User: The target is scm-like with four MBT domains protein 1 isoform X1 from Stegodyphus dumicola, possibly a single domain: MELCFSAKVNDLFKVTTVIKEISHLESNPLDWSVEEVVKYLQKTDCAPLAPLLKDQEIDGQALLMLNIANVQEYLHLKPEPAKKFCCLIKSLKIEFFTHFTV

The starting minibinder is: GLIEIIEELLKELLEAVEEEEDEDEEEIEEIIEIIEEIIELIKEMKAKGSPDNRDIIKIARSLIKIAGKIPKSLRSAYNELKKAFLQLMLSQ

Where do they meet?

Reply: Binder helices 3 and 4 cover a mostly helical target surface, running from Leu30, Asp31 and Met65 to Phe96, Phe97, Phe100 and Thr101. All structures and binding effects here are predictions and may be mistaken. Each step makes replacements in the template, the best binder so far.

User: What comes of Ile57 to Val, Ile64 to Leu and Leu90 to Lys?

Reply: Predicted binding is greatly reduced, with no reliable placement on the target. All three original residues pack against it, including Ile64 against target Phe96 and Phe100, so no single replacement can be blamed.

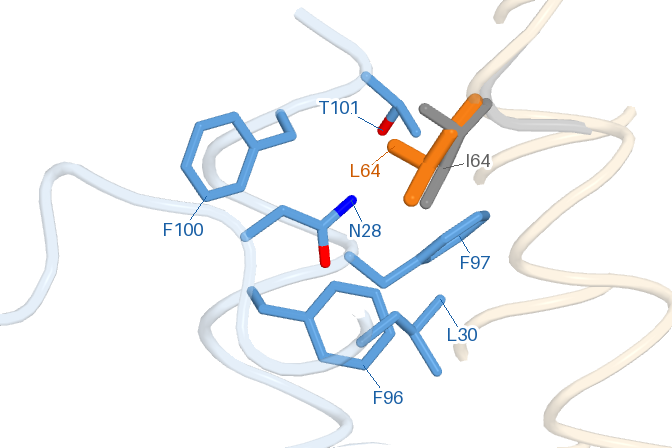
Ile64 to Leu near target Phe96 and Phe100, with the old side chain gray, the new orange and target residues blue. The close-ups each come from a single predicted structure, whose polar contacts are dashed; some don't hold up in repeat predictions, and the text doesn't count them.

User: And Ile64 to Val alone?

Reply: Predicted affinity is lower. Valine still reaches target Phe96 and Phe100, and binder Ala60 gains contact with Phe96, but with one carbon fewer, valine probably fills this aromatic patch less well.

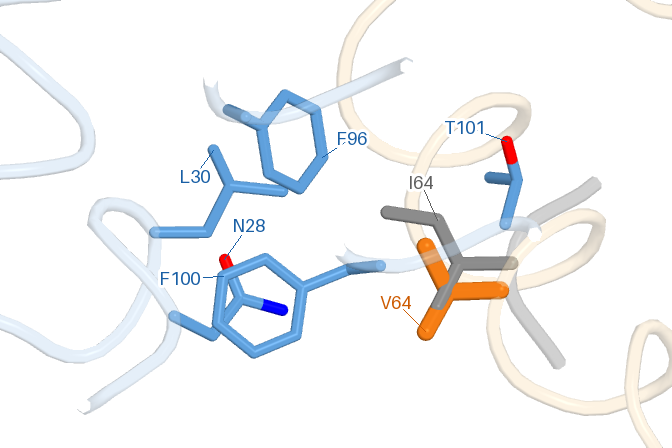
Ile64 to Val beside target Phe96 and Phe100.

User: What about Ala16 to Lys with Asn53 to Ser?

Reply: The modelled interaction gets weaker. Position 16 makes no lasting target contact. Ser53 still touches target Met65 but lacks asparagine's hydrogen bond to its backbone. Binder Ile57 also loses target Gln61, while binder Leu86 gains target Ile94. Which change matters is unclear.

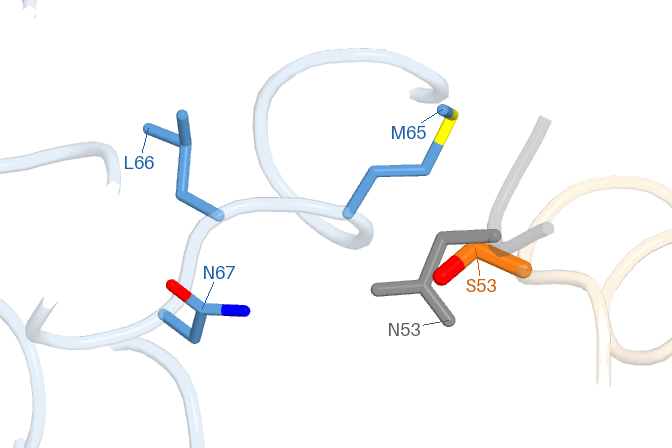
Asn53 to Ser near target Met65 and Asn67.

User: Next, Arg61 to Glu, Leu63 to Ile and Tyr78 to Phe?

Reply: Predicted binding is much weaker, and no dependable complex emerges. Arg61 normally forms a salt bridge with target Asp31 and hydrogen bonds to target Gln61 and the Leu30 backbone. Glutamate would face Asp31 with like charge, a plausible cause, though not isolated here.

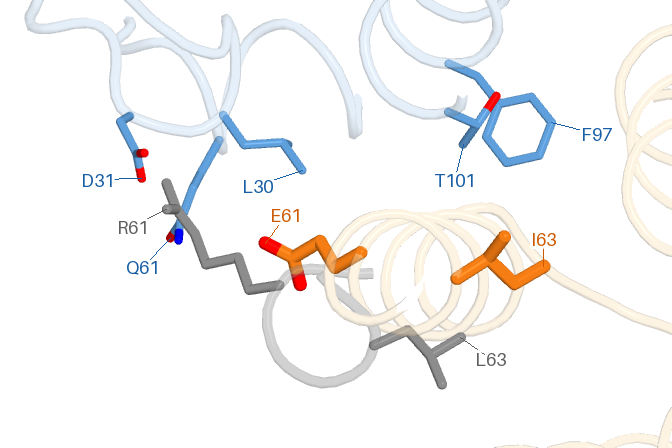
Arg61 to Glu and Leu63 to Ile, with target Asp31, Gln61 and Phe97.

User: Suppose Arg61 to Glu comes with Arg75 to Met and Tyr78 to Thr?

Reply: This is expected to be a far weaker binder, again without a trustworthy placement. Binder Arg75 and Tyr78 only graze target Thr101, so suspicion falls on the charge reversal both steps share.

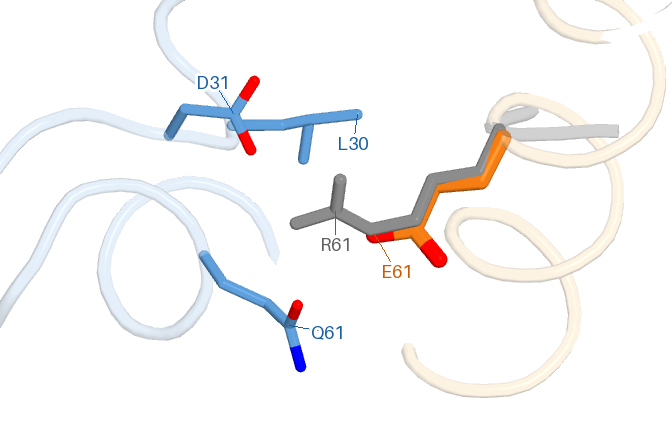
Arg61 to Glu near target Leu30, Asp31 and Gln61, overlaid on the template's pose.

User: How about Ile57 to His and Ala60 to Asp?

Reply: Predicted affinity is much lower, and the binding arrangement becomes uncertain. In the template, Ile57 rests on target Leu30, Gln61 and Met65, and Ala60 on target Phe97. Polar or charged replacements probably suit these largely greasy surroundings poorly.

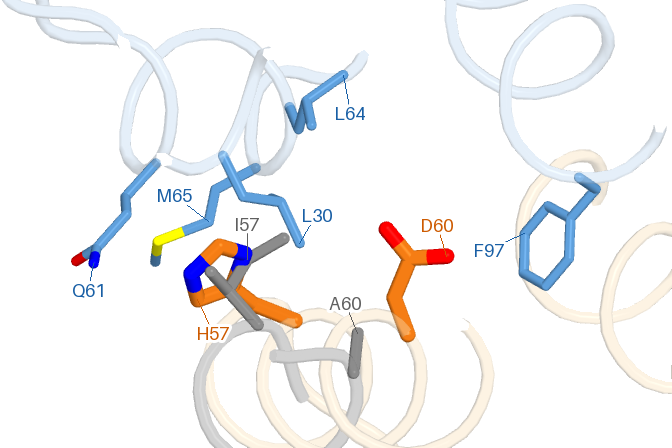
Ile57 to His and Ala60 to Asp, with target Leu30, Met65 and Phe97.

User: What follows from Leu9 to Asn, Glu18 to Gln and Leu63 to Ile?

Reply: Predicted binding is improved, and all three enter the template. Ile63 keeps leucine's contact with target Phe97 and adds Thr101. Binder Tyr78 gains a hydrogen bond to that threonine's backbone, while binder Lys82 leaves Phe97. Positions 9 and 18 lie off the interface, making Ile63 the likeliest contributor, though unproven.

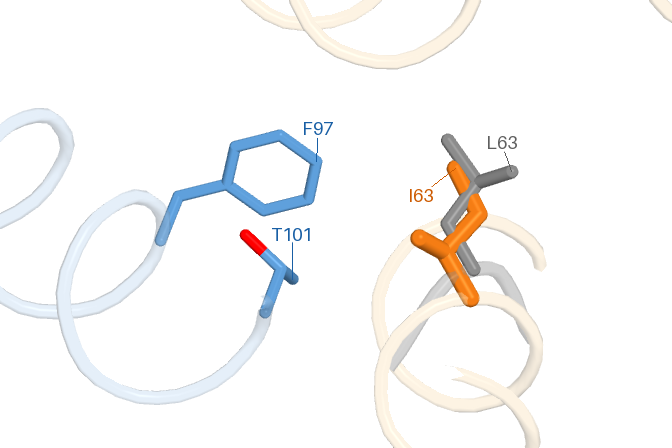
Leu63 to Ile beside target Phe97 and Thr101.

User: Now Ile64 to Leu with Leu86 to Lys?

Reply: The modelled interaction gets far weaker, leaving no credible complex. Lysine would bring charge to where Leu86 meets target Phe97, and leucine may fit target Phe96 and Phe100 less well than isoleucine. Either could be responsible.

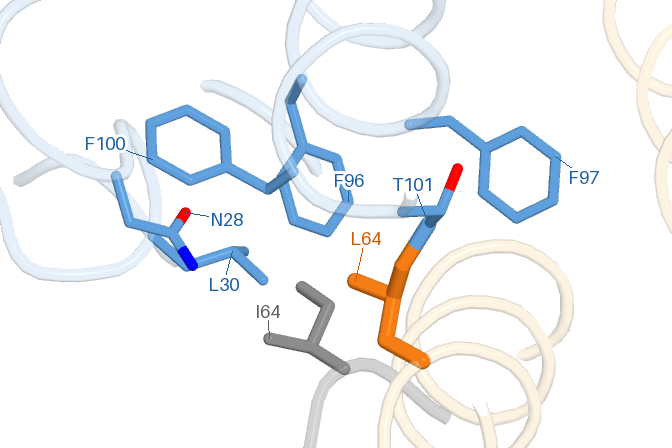
Ile64 to Leu near target Phe96, Phe97 and Phe100.

User: And Ile64 to Ala with Phe85 to Met?

Reply: Predicted binding is sharply reduced. Ala64 retains target Phe96 but loses Phe100, while Met85 still touches target Phe97. Binder Ile63 loses Phe97 and binder Met89 loses Phe96, suggesting that the pair loosens the hydrophobic core of the interface.

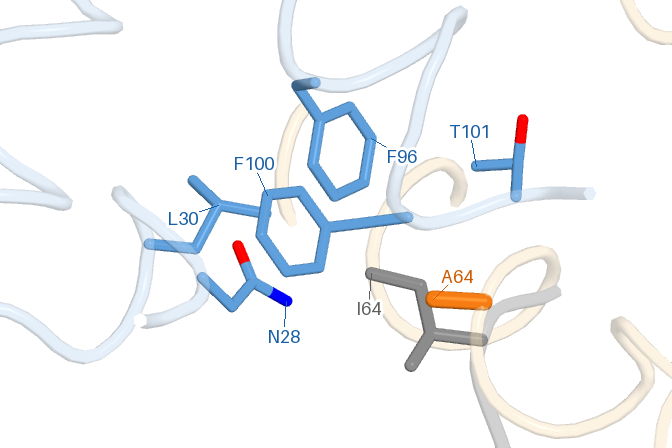
Ile64 to Ala near target Phe96 and Phe100.

User: What does Ala60 to Ser do?

Reply: Predicted binding is weaker. Alanine now only brushes target Phe97, and serine brushes both Phe96 and Phe97. Binder Asn53 gains hydrogen bonds, but binder Arg61 loses its salt bridge to target Asp31 and its hydrogen bond to the Leu30 backbone. The hydroxyl may shift how the helix sits.

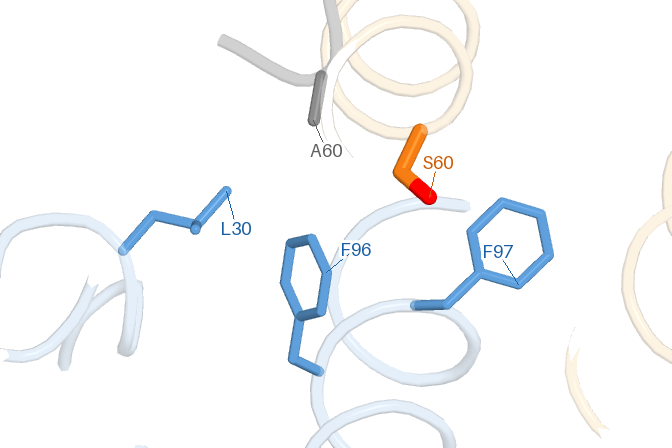
Ala60 to Ser near target Leu30, Phe96 and Phe97.

User: And Lys82 to Arg?

Reply: Predicted affinity is higher, so arginine joins the template. Lysine already touches target Thr101 and hydrogen bonds to its backbone. Arginine keeps both, adds hydrogen bonds to the Thr101 side chain and target Thr98 backbone, and contacts target Phe13. Its guanidinium group probably helps by reaching several oxygens at once.

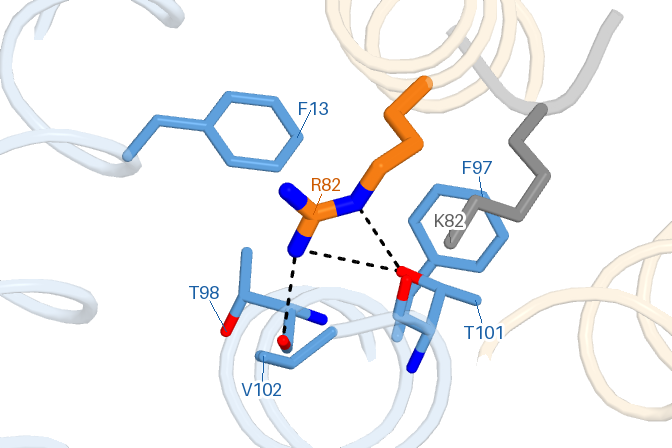
Lys82 to Arg with target Phe13, Thr98 and Thr101.

User: What about Ile38 to Met with Asn53 to Pro?

Reply: This is expected to be a stronger binder, and both replacements carry forward. Position 38 has no persistent target contact. Pro53 packs against target Met65 without the backbone hydrogen bond, so that bond appears dispensable. The contacts do not explain the gain, though proline might steady the start of helix 3.

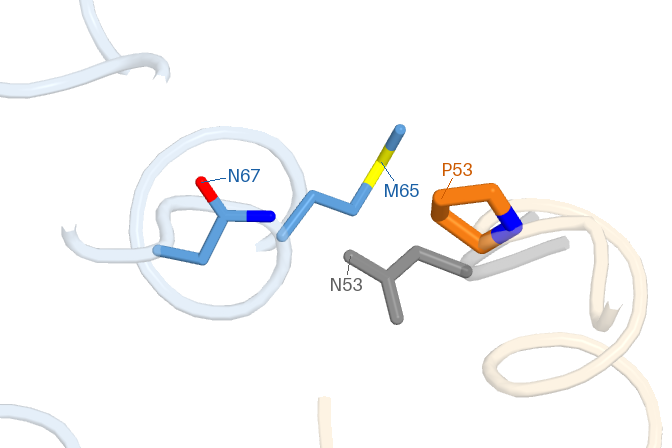
Asn53 to Pro near target Met65 and Asn67.

User: Then Pro53 to Ile, Ile63 to Gln and Met89 to Leu?

Reply: Predicted binding is far weaker. Ile53 and Gln63 keep the same partners, although Gln63 puts a polar group against target Phe97. Leu89 loses methionine's contact with target Phe96 and its backbone hydrogen bond to target Lys93. Their separate effects are unknown.

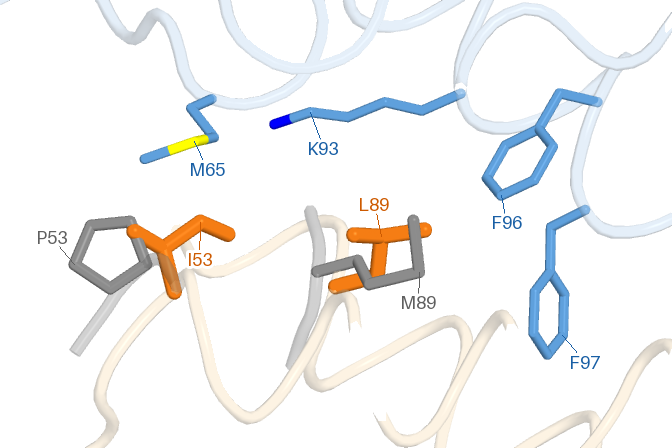
Met89 to Leu and Pro53 to Ile, with target Met65, Lys93 and Phe96.

User: How do Arg75 to Lys, Arg82 to Phe and Phe85 to Glu fare?

Reply: Predicted affinity is drastically lower, with no convincing placement. Phenylalanine cannot supply Arg82's hydrogen bonds, and Glu85 would replace a ring with a charge beside target Phe97. Both seem likelier causes than the mild replacement at the interface's edge, position 75.

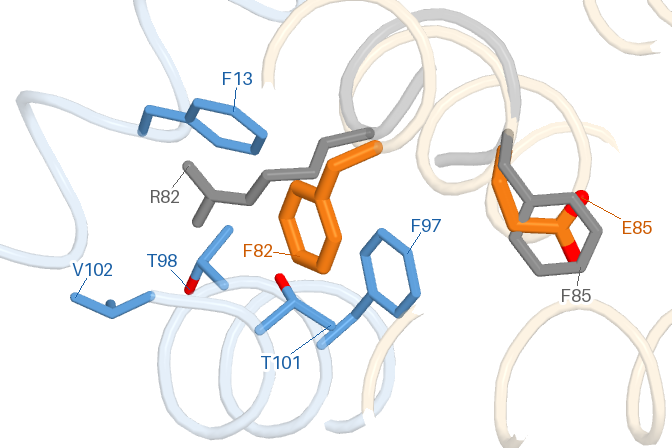
Arg82 to Phe and Phe85 to Glu near target Phe97, Thr98 and Thr101, overlaid on the template's pose.

User: What happens with Leu86 to Gln?

Reply: The modelled interaction gets weaker. Leucine contacts target Phe13 and Phe97, whereas glutamine loses Phe13 and hydrogen bonds to target Thr98. Meanwhile binder Arg82 loses its hydrogen bonds to Thr98 and Thr101, so the new bond seems to come at a neighbor's expense.

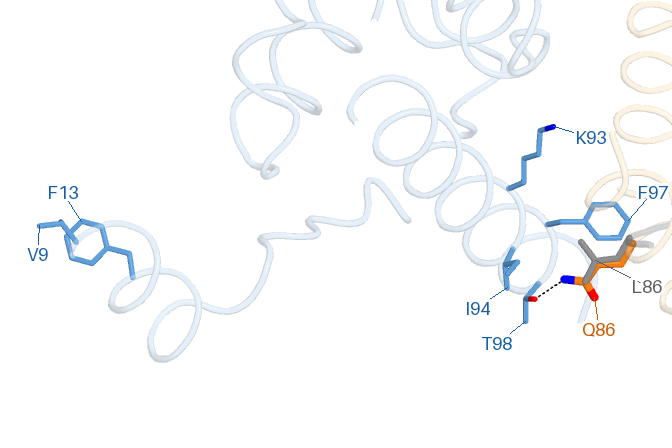
Leu86 to Gln with target Phe13, Phe97 and Thr98.

User: And Glu36 to Arg?

Reply: Predicted binding is essentially unchanged, and the template keeps glutamate. Neither side chain holds a target contact, which probably explains why reversing this charge matters little.

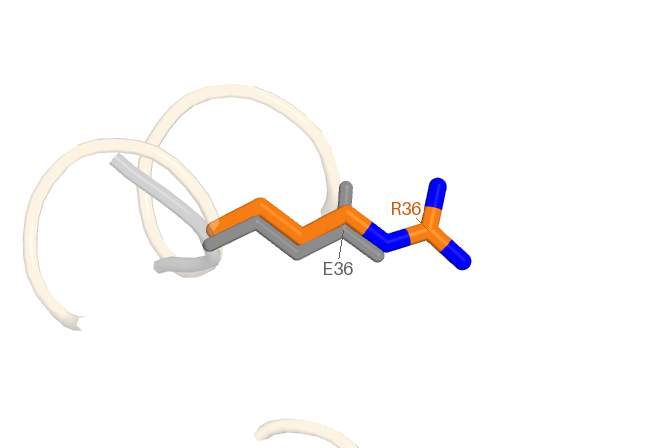
Glu36 to Arg, with no target residue close enough to draw.

User: Which design is best overall?

Reply: The one carrying Leu9 to Asn, Glu18 to Gln, Ile38 to Met, Asn53 to Pro, Leu63 to Ile and Lys82 to Arg. Its predicted binding is far stronger than the starting design's, and its interface is confidently modelled.

Its sequence is: GLIEIIEENLKELLEAVQEEEDEDEEEIEEIIEIIEEMIELIKEMKAKGSPDPRDIIKIARSIIKIAGKIPKSLRSAYNELRKAFLQLMLSQ

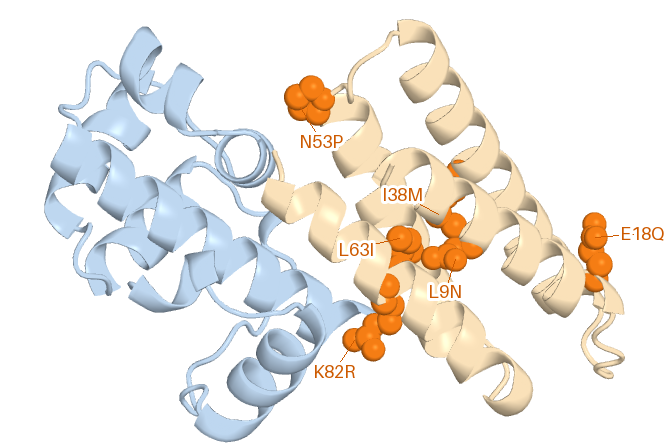
The final complex, target pale blue and binder pale orange, with side chains that differ from the start as orange spheres.

User: What does this target want from a binder?

Reply: The predictions favor hydrophobic cover for target Phe96, Phe97 and Phe100, supplied by binder Ile63, Ile64, Phe85, Leu86 and Met89. Binder Pro53 and Ile57 cover target Met65, and binder Leu90 meets target Ile94. Two binder arginines flank the aromatic patch: Arg61 pairs with target Asp31, and Arg82 hydrogen bonds to target Thr98 and Thr101.

Single replacements support arginine over lysine at binder position 82, and argue against shrinking Ile64 or making Ala60 or Leu86 polar. Combined replacements suggest, less firmly, avoiding negative charge at binder positions 61 and 85 and polar side chains at 57 and 63.